The binder covers a largely hydrophobic surface of platelet-activating factor acetylhydrolase IB subunit alpha1, where helices, strands and loops present aromatic and aliphatic side chains alongside a few charged ones. The binder is a 66-residue minibinder with three helices. Every structure here is generated by a model, and every effect on binding is predicted from those structures rather than measured.

Target sequence: MNAEDPNPAATPTPCEDIQGDGRWMSLHQRFVSDSKDKEPEVLFVGDSLIQLMHQFGIWRQLFSPLHALNFGVGGDATQHVLWRLSNGELDNISPKVVVLWVGTNNHGHNPEQICNGILAIIQVIKNKLPNAQTLVLGLLPRGKMPNPLRERNAKVNQLVQEAVSSLPHQHCFDVSSYA

Starting binder sequence: MSEKTRKKLIELIRLILKVIILGYSEVSEEDRERVRELEREFNEKKGKLTKEELRDALLEFLEKVR

Folding the sequences together gives this model.
């Protein structure tokens, strides 16, 4: 692959509507609408792991006073989050903190592609929300025993941490000790 | 807010992120008990923490997570 071939993980892509029900786009449009009606201090963005955070009472207790918005969509890969953030979800808000957790669903992508997808998302956040602090959550190890997905996610975490460690306003949360 | 209280709030934020990342049932009993202890302590303040205090603690946590 030459250096000019697009990285699919870093190419903004709407999710394919396999079920024909428009569900993904409807969720996105609701998030755009919510962004027009709210003034969040904290924004959570990502896949199903982010989507499920509102189920925790302690999350609501700490983040509801900050008017936190949750833009998690189950199954999303980096290119899907990149598309949503490039297409309206950030346009009407100015959060102080953005929590980003995405990449485990990038099936068929290598660690460098996924890292660059995450960095592309960070760049969109930096461009649209220049005063925000971004916390990038590491990808969880998958499975209890060594396997290729576990190794892929660990390598992504290493690459993202290296890329982010010197950037202002960007922070990585290391999850390796939690496995 | 006192420096002691601020440090405890930052600890709570870190623990909440751990709970979110791991899922509540997978977090150690020690960590769950610490969350309950800190939650009780902040509940005793009867909502005296302002939005600004919470935001500032979160921003300080981010500076320390590097």

Each mutant is made from the best design so far and compared with it. All substitutions are in the binder.

Does I20M, in the first helix, leave binding intact?

Prediction: Yes, and it improves it. Isoleucine lies against the target's M53, W59 and W101; methionine keeps M53 and W59 and trades W101 for F56. Its longer, unbranched chain may adapt better to this aromatic cluster. I20M is carried forward.

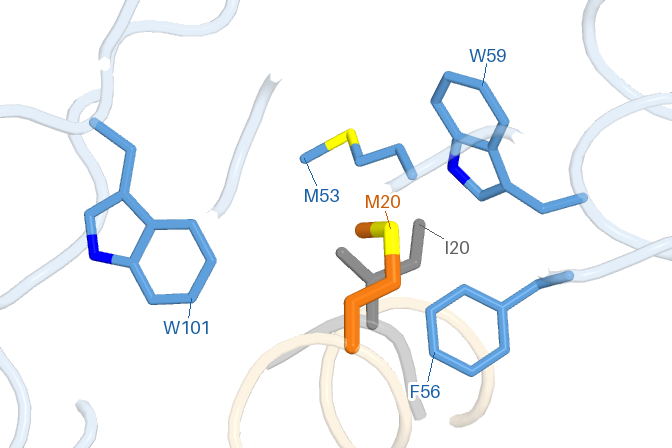
I20M among target residues M53, F56, W59 and W101, with the old side chain gray, the new one orange and the target's residues blue. These views use one predicted model apiece and draw its polar contacts as dashes; the text counts only contacts that most of the models share.

Is F42Q, in the second helix, a neutral change as far as binding goes?

Prediction: No, it is severely detrimental. F42 rests on the target's L62, whereas the glutamine mutant cannot be placed reliably on the target. A polar amide probably makes a poor substitute for a ring that covers a hydrophobic side chain. F42 stays.

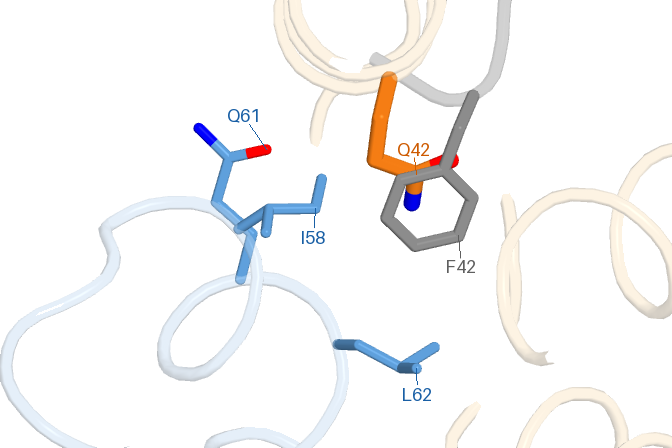
F42Q beside target residues I58, Q61 and L62.

Is the interaction with the target likely to be reinforced by L54R+F61Y, both in the third helix?

Prediction: No, it is likely to be badly undermined. L54 normally meets the target's P65 and L66, and F61 meets its F173, but the mutant has no dependable bound arrangement. Adding a charge and a hydroxyl at nonpolar contacts could be costly, though this pair does not reveal which matters more. Neither is kept.

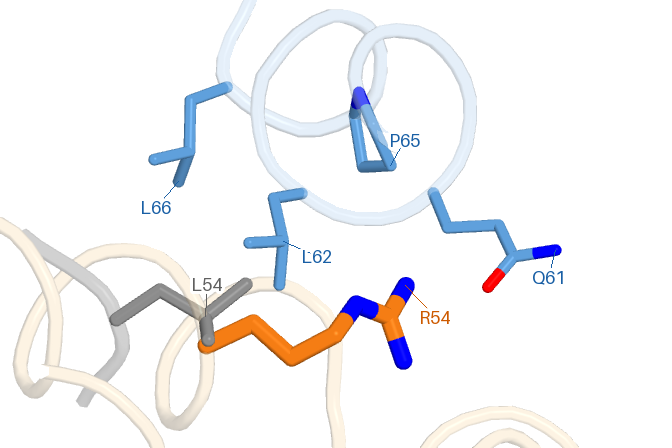
L54R near target residues Q61, L62, P65 and L66.

Does the L22M+R66N mutant lose affinity for the target?

Prediction: No, it gains affinity. In the first helix, M22 touches the target's Y178 just as leucine does. At the binder's tail, R66 hydrogen-bonds to the backbone of the target's S165 and Q170 and leans on H171, while N66 only grazes Q161 and C172. Elsewhere, the binder's L12 gains contact with the target's L62, and its V65 with H171. Neither substitution can be credited alone here, and both are carried forward.

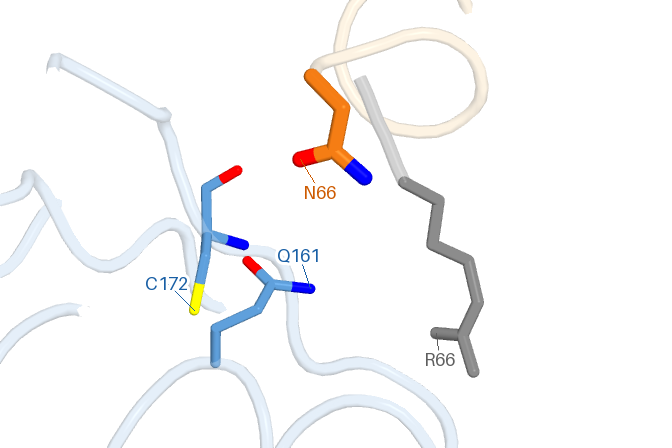
R66N with target residues Q161 and C172, the old binder superimposed on the new pose.

In which direction does affinity for the target move with V65A, in the third helix?

Prediction: Sharply downward. Valine sits against the target's strand residues L135, H171 and F173, while alanine merely brushes C172 and F173. A lone methyl group seems too small to cover this patch, so V65 is retained.

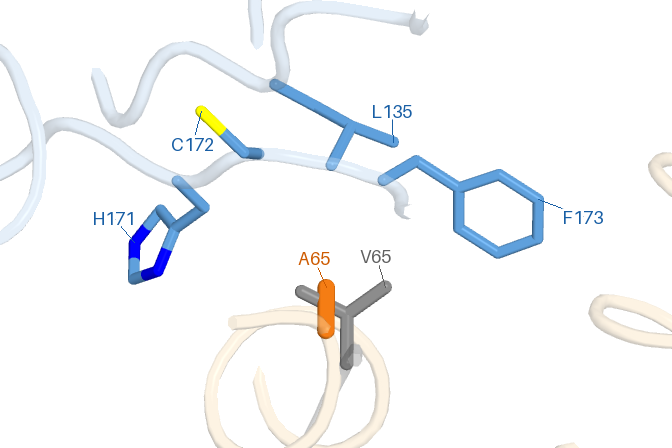
V65A with target residues L135, H171, C172 and F173.

How would you characterise the binding outcome of L12F, in the first helix?

Prediction: Improved binding. Leucine contacts the target's I58 and L62, and phenylalanine shifts to Q61 and L62. The binder's I13 and V19 also pick up the target's L62 and I58, respectively, although its E39 loses I58. The broad ring may help settle the first helix against this target helix. L12F is adopted.

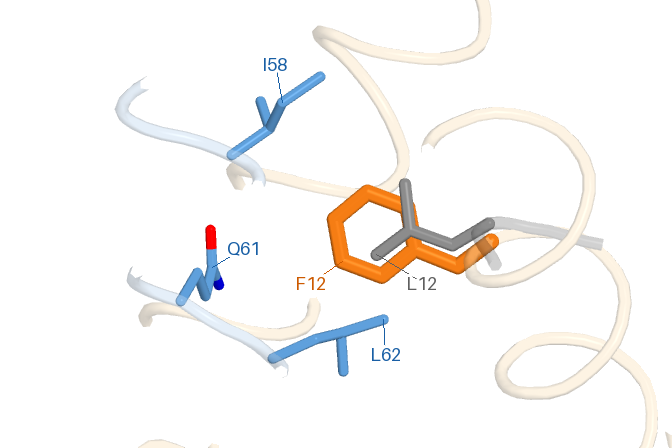
L12F alongside target residues I58, Q61 and L62.

Does L58E, in the third helix, leave binding intact?

Prediction: No, it impairs binding greatly. Leucine presses against the target's V97, and with glutamate the modelled complex becomes too uncertain to assign contacts. The likely cause is the cost of stripping water from a carboxylate to set it on a nonpolar surface. L58 remains.

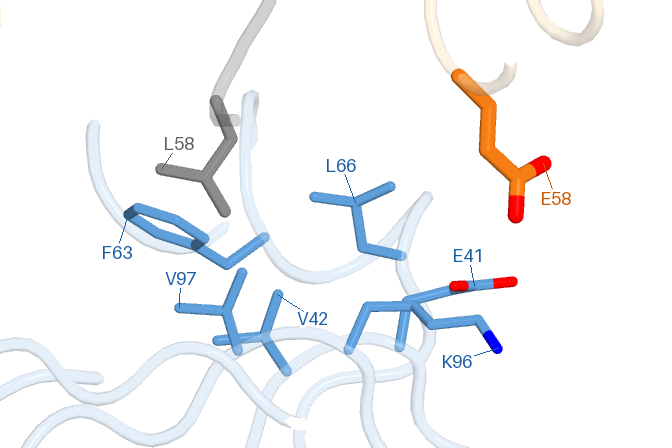
L58E overlaid on the earlier design's pose, with target residues E41, V42, F63, L66, K96 and V97.

Is K18Y, in the first helix, neutral for binding?

Prediction: No, it is beneficial. Lysine touches the target's Y178, while tyrosine reaches both V175 and Y178, plausibly because a ring offers them a wider nonpolar face. Nearby, the binder's R14 gains Y178, its L17 gains the target's F63, and its M22 moves from Y178 to V175. K18Y joins the best design so far.

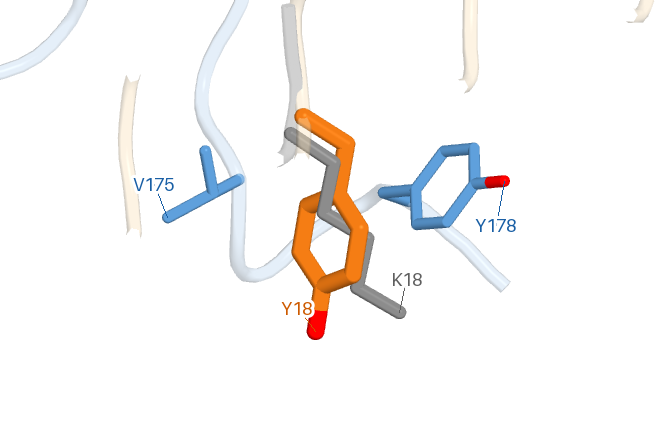
K18Y next to target residues V175 and Y178.

Is the interaction likely to be reinforced by N66R, which restores the original tail residue?

Prediction: No, it is likely left about as it is. Asparagine now hydrogen-bonds to the backbone of the target's C172; arginine instead bonds to the backbone of L167 and Q170 and touches H171. The two arrangements appear interchangeable, which suggests that L22M supplies the earlier paired gain, although the surrounding sequence has since changed. N66 stays.

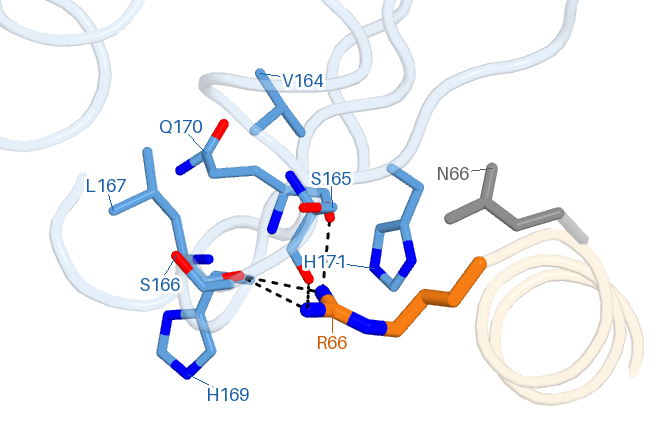
N66R with target residues V164, S165, S166, L167, H169, Q170 and H171.

Does the L15F+Y18F mutant, altered in the first helix, lose affinity for the target?

Prediction: Yes, much affinity is lost. L15 rests on the target's Y178, but F15 finds no consistent partner. F18 keeps tyrosine's contacts with V175 and Y178. The binder's F12, I16 and L17 lose contacts along the target's Q61 to F63 stretch, while its E39 and F42 gain some on the same helix. This hints that the bulkier F15 shifts the binder, but the missing tyrosine hydroxyl cannot be ruled out. Both substitutions are dropped.

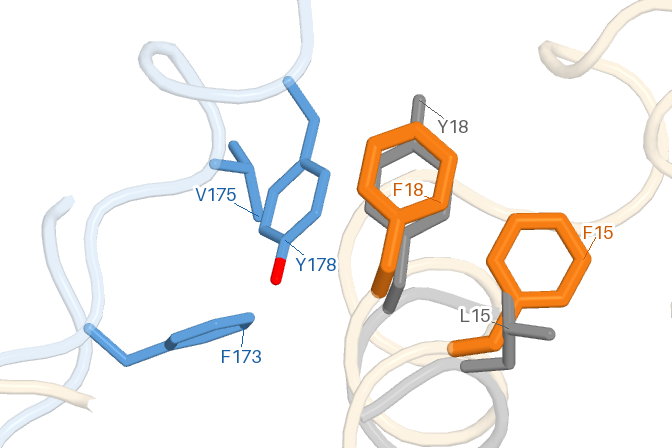
L15F+Y18F with target residues F173, V175 and Y178.

Which way does affinity move with L54R alone?

Prediction: Steeply downward. Arginine still lies against the target's P65 and L66, as leucine does, so the contacts alone do not explain the loss. Presumably this nonpolar loop patch tolerates a charged group poorly. L54R could thus account for the earlier result with F61Y, whose own effect remains unknown. L54 is kept.

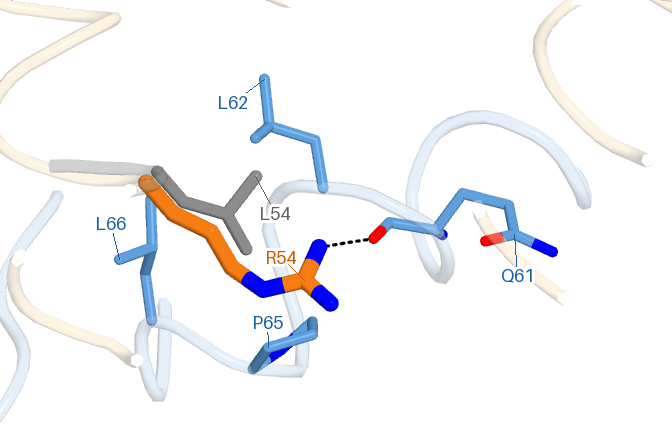
L54R beside target residues Q61, L62, P65 and L66.

What is the binding outcome of V65M?

Prediction: Heavily impaired binding. Valine here touches the target's H171 and F173; methionine keeps F173 but swaps H171 for L135. The binder's Y24 also loses the target's F56, and the binder's L62 loses Q133. Since both smaller alanine and longer methionine fare badly, the site seems to call for valine's compact, branched shape. V65 stays.

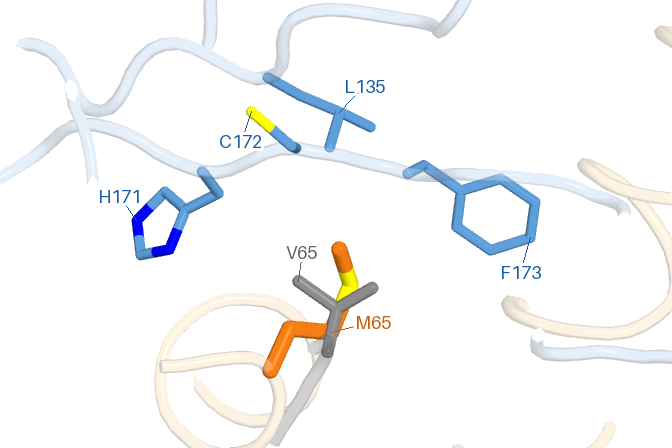
V65M among target residues L135, H171, C172 and F173.

Does K51R, in the third helix, leave binding intact?

Prediction: No, it impairs binding. Both side chains form a salt bridge with the target's E41, and arginine also reaches H67. Farther away, the binder's F12 trades the target's Q61 for L62, and its L17 loses F63. The local contacts offer no clear cause, though the larger charged group may nudge the whole binder. K51 is retained.

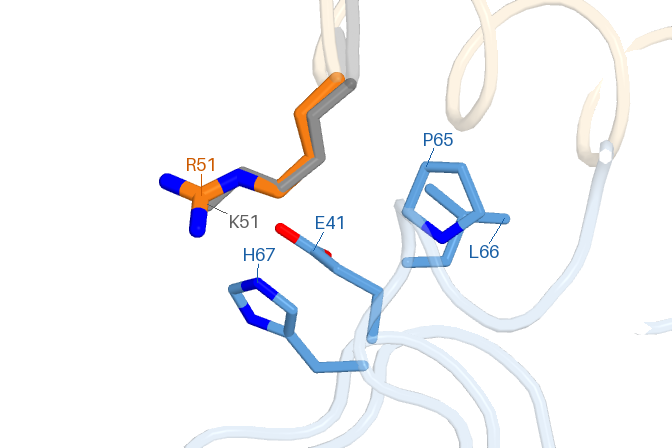
K51R with target residues E41, P65, L66 and H67.

Is D31S, in the second helix, a neutral change for binding?

Prediction: No, it is strongly detrimental. Aspartate only skims the target's Y178, and serine makes no lasting target contact. The binder's F12 loses the target's Q61 and its M20 loses F63, while its E39 gains I58. So faint a direct contact hardly explains so large a loss, and D31 may instead support the binder's own shape. It stays in place.

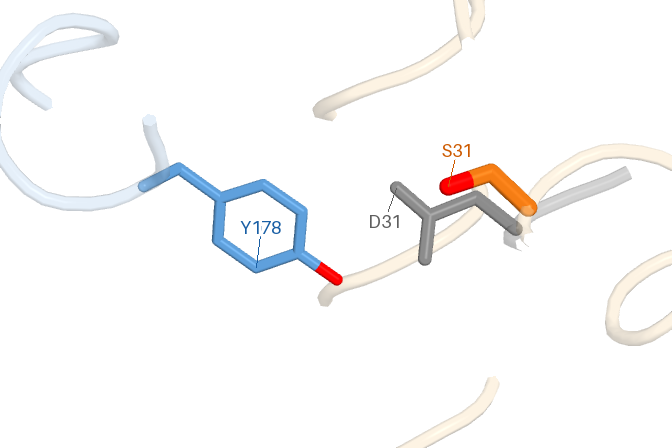
D31S near target residue Y178.

Is the interaction likely to be reinforced by M20I, a return to the starting residue?

Prediction: No, it is likely to be greatly undermined. Methionine now spans the target's M53, F56, I58, W59 and F63, and isoleucine reaches all but F63. The binder's L17 also loses F63, and its V19 loses I58. This agrees with the first mutant and supports the idea that reach and flexibility matter here. M20 remains.

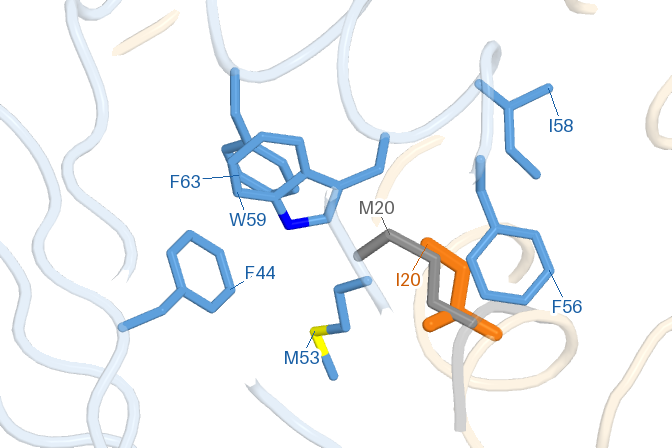
M20I among target residues F44, M53, F56, I58, W59 and F63.

Does the I16S mutant, altered in the first helix, lose affinity for the target?

Prediction: No, it gains affinity. Isoleucine touches the target's I58 and L62, and serine only I58. However, the binder's F12 now gains both, and its E39 replaces a packing contact with the target's Q61 by a backbone hydrogen bond. The smaller side chain may give the neighbouring ring room to settle. I16S is kept.

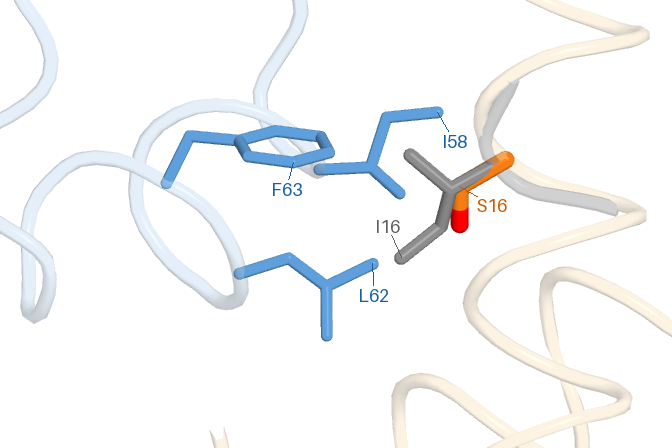
I16S beside target residues I58, L62 and F63.

The best design overall carries L12F+I16S+K18Y+M22 in place of L22, together with I20M+R66N. It is predicted to bind far better than the starting design, and its interface is modelled with confidence.

Final binder sequence: MSEKTRKKLIEFIRLSLYVMIMGYSEVSEEDRERVRELEREFNEKKGKLTKEELRDALLEFLEKVN

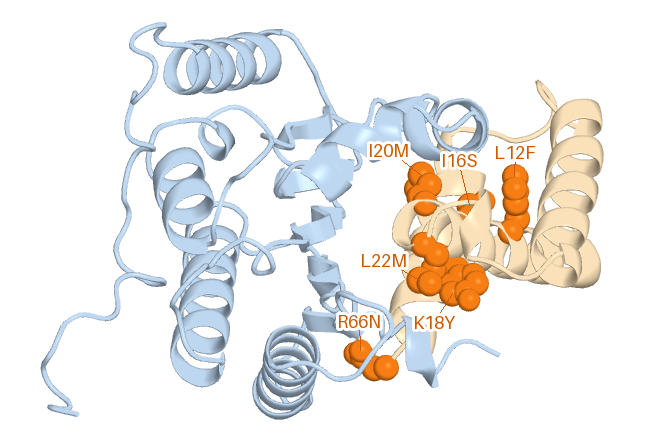
The whole final complex, with the target pale blue, the binder pale orange and the side chains that differ from the start as orange spheres.

The predictions favor a binder whose first and third helices carry a closely fitted, mostly hydrophobic interface. On the first, they favor aromatic F12 against the target's I58, Q61 and L62, with small S16 beside it; flexible M20 in the cluster around the target's W59; and Y18 and M22 at the patch formed by the target's V175 and Y178. The binder's L17 and I21 add nonpolar contacts but are untested.

On the third helix, they favor leucine at 54 for the target's P65 and L66, leucine at 58 for its V97, valine at 65 for its H171 and F173, and lysine over arginine at 51 opposite its E41. Position 66 accepts either asparagine or arginine. The changes to avoid, by these predictions, are charge at 54 or 58, a smaller or longer residue at 65, isoleucine at 20, the L15F+Y18F pair, and F42Q or D31S in the second helix.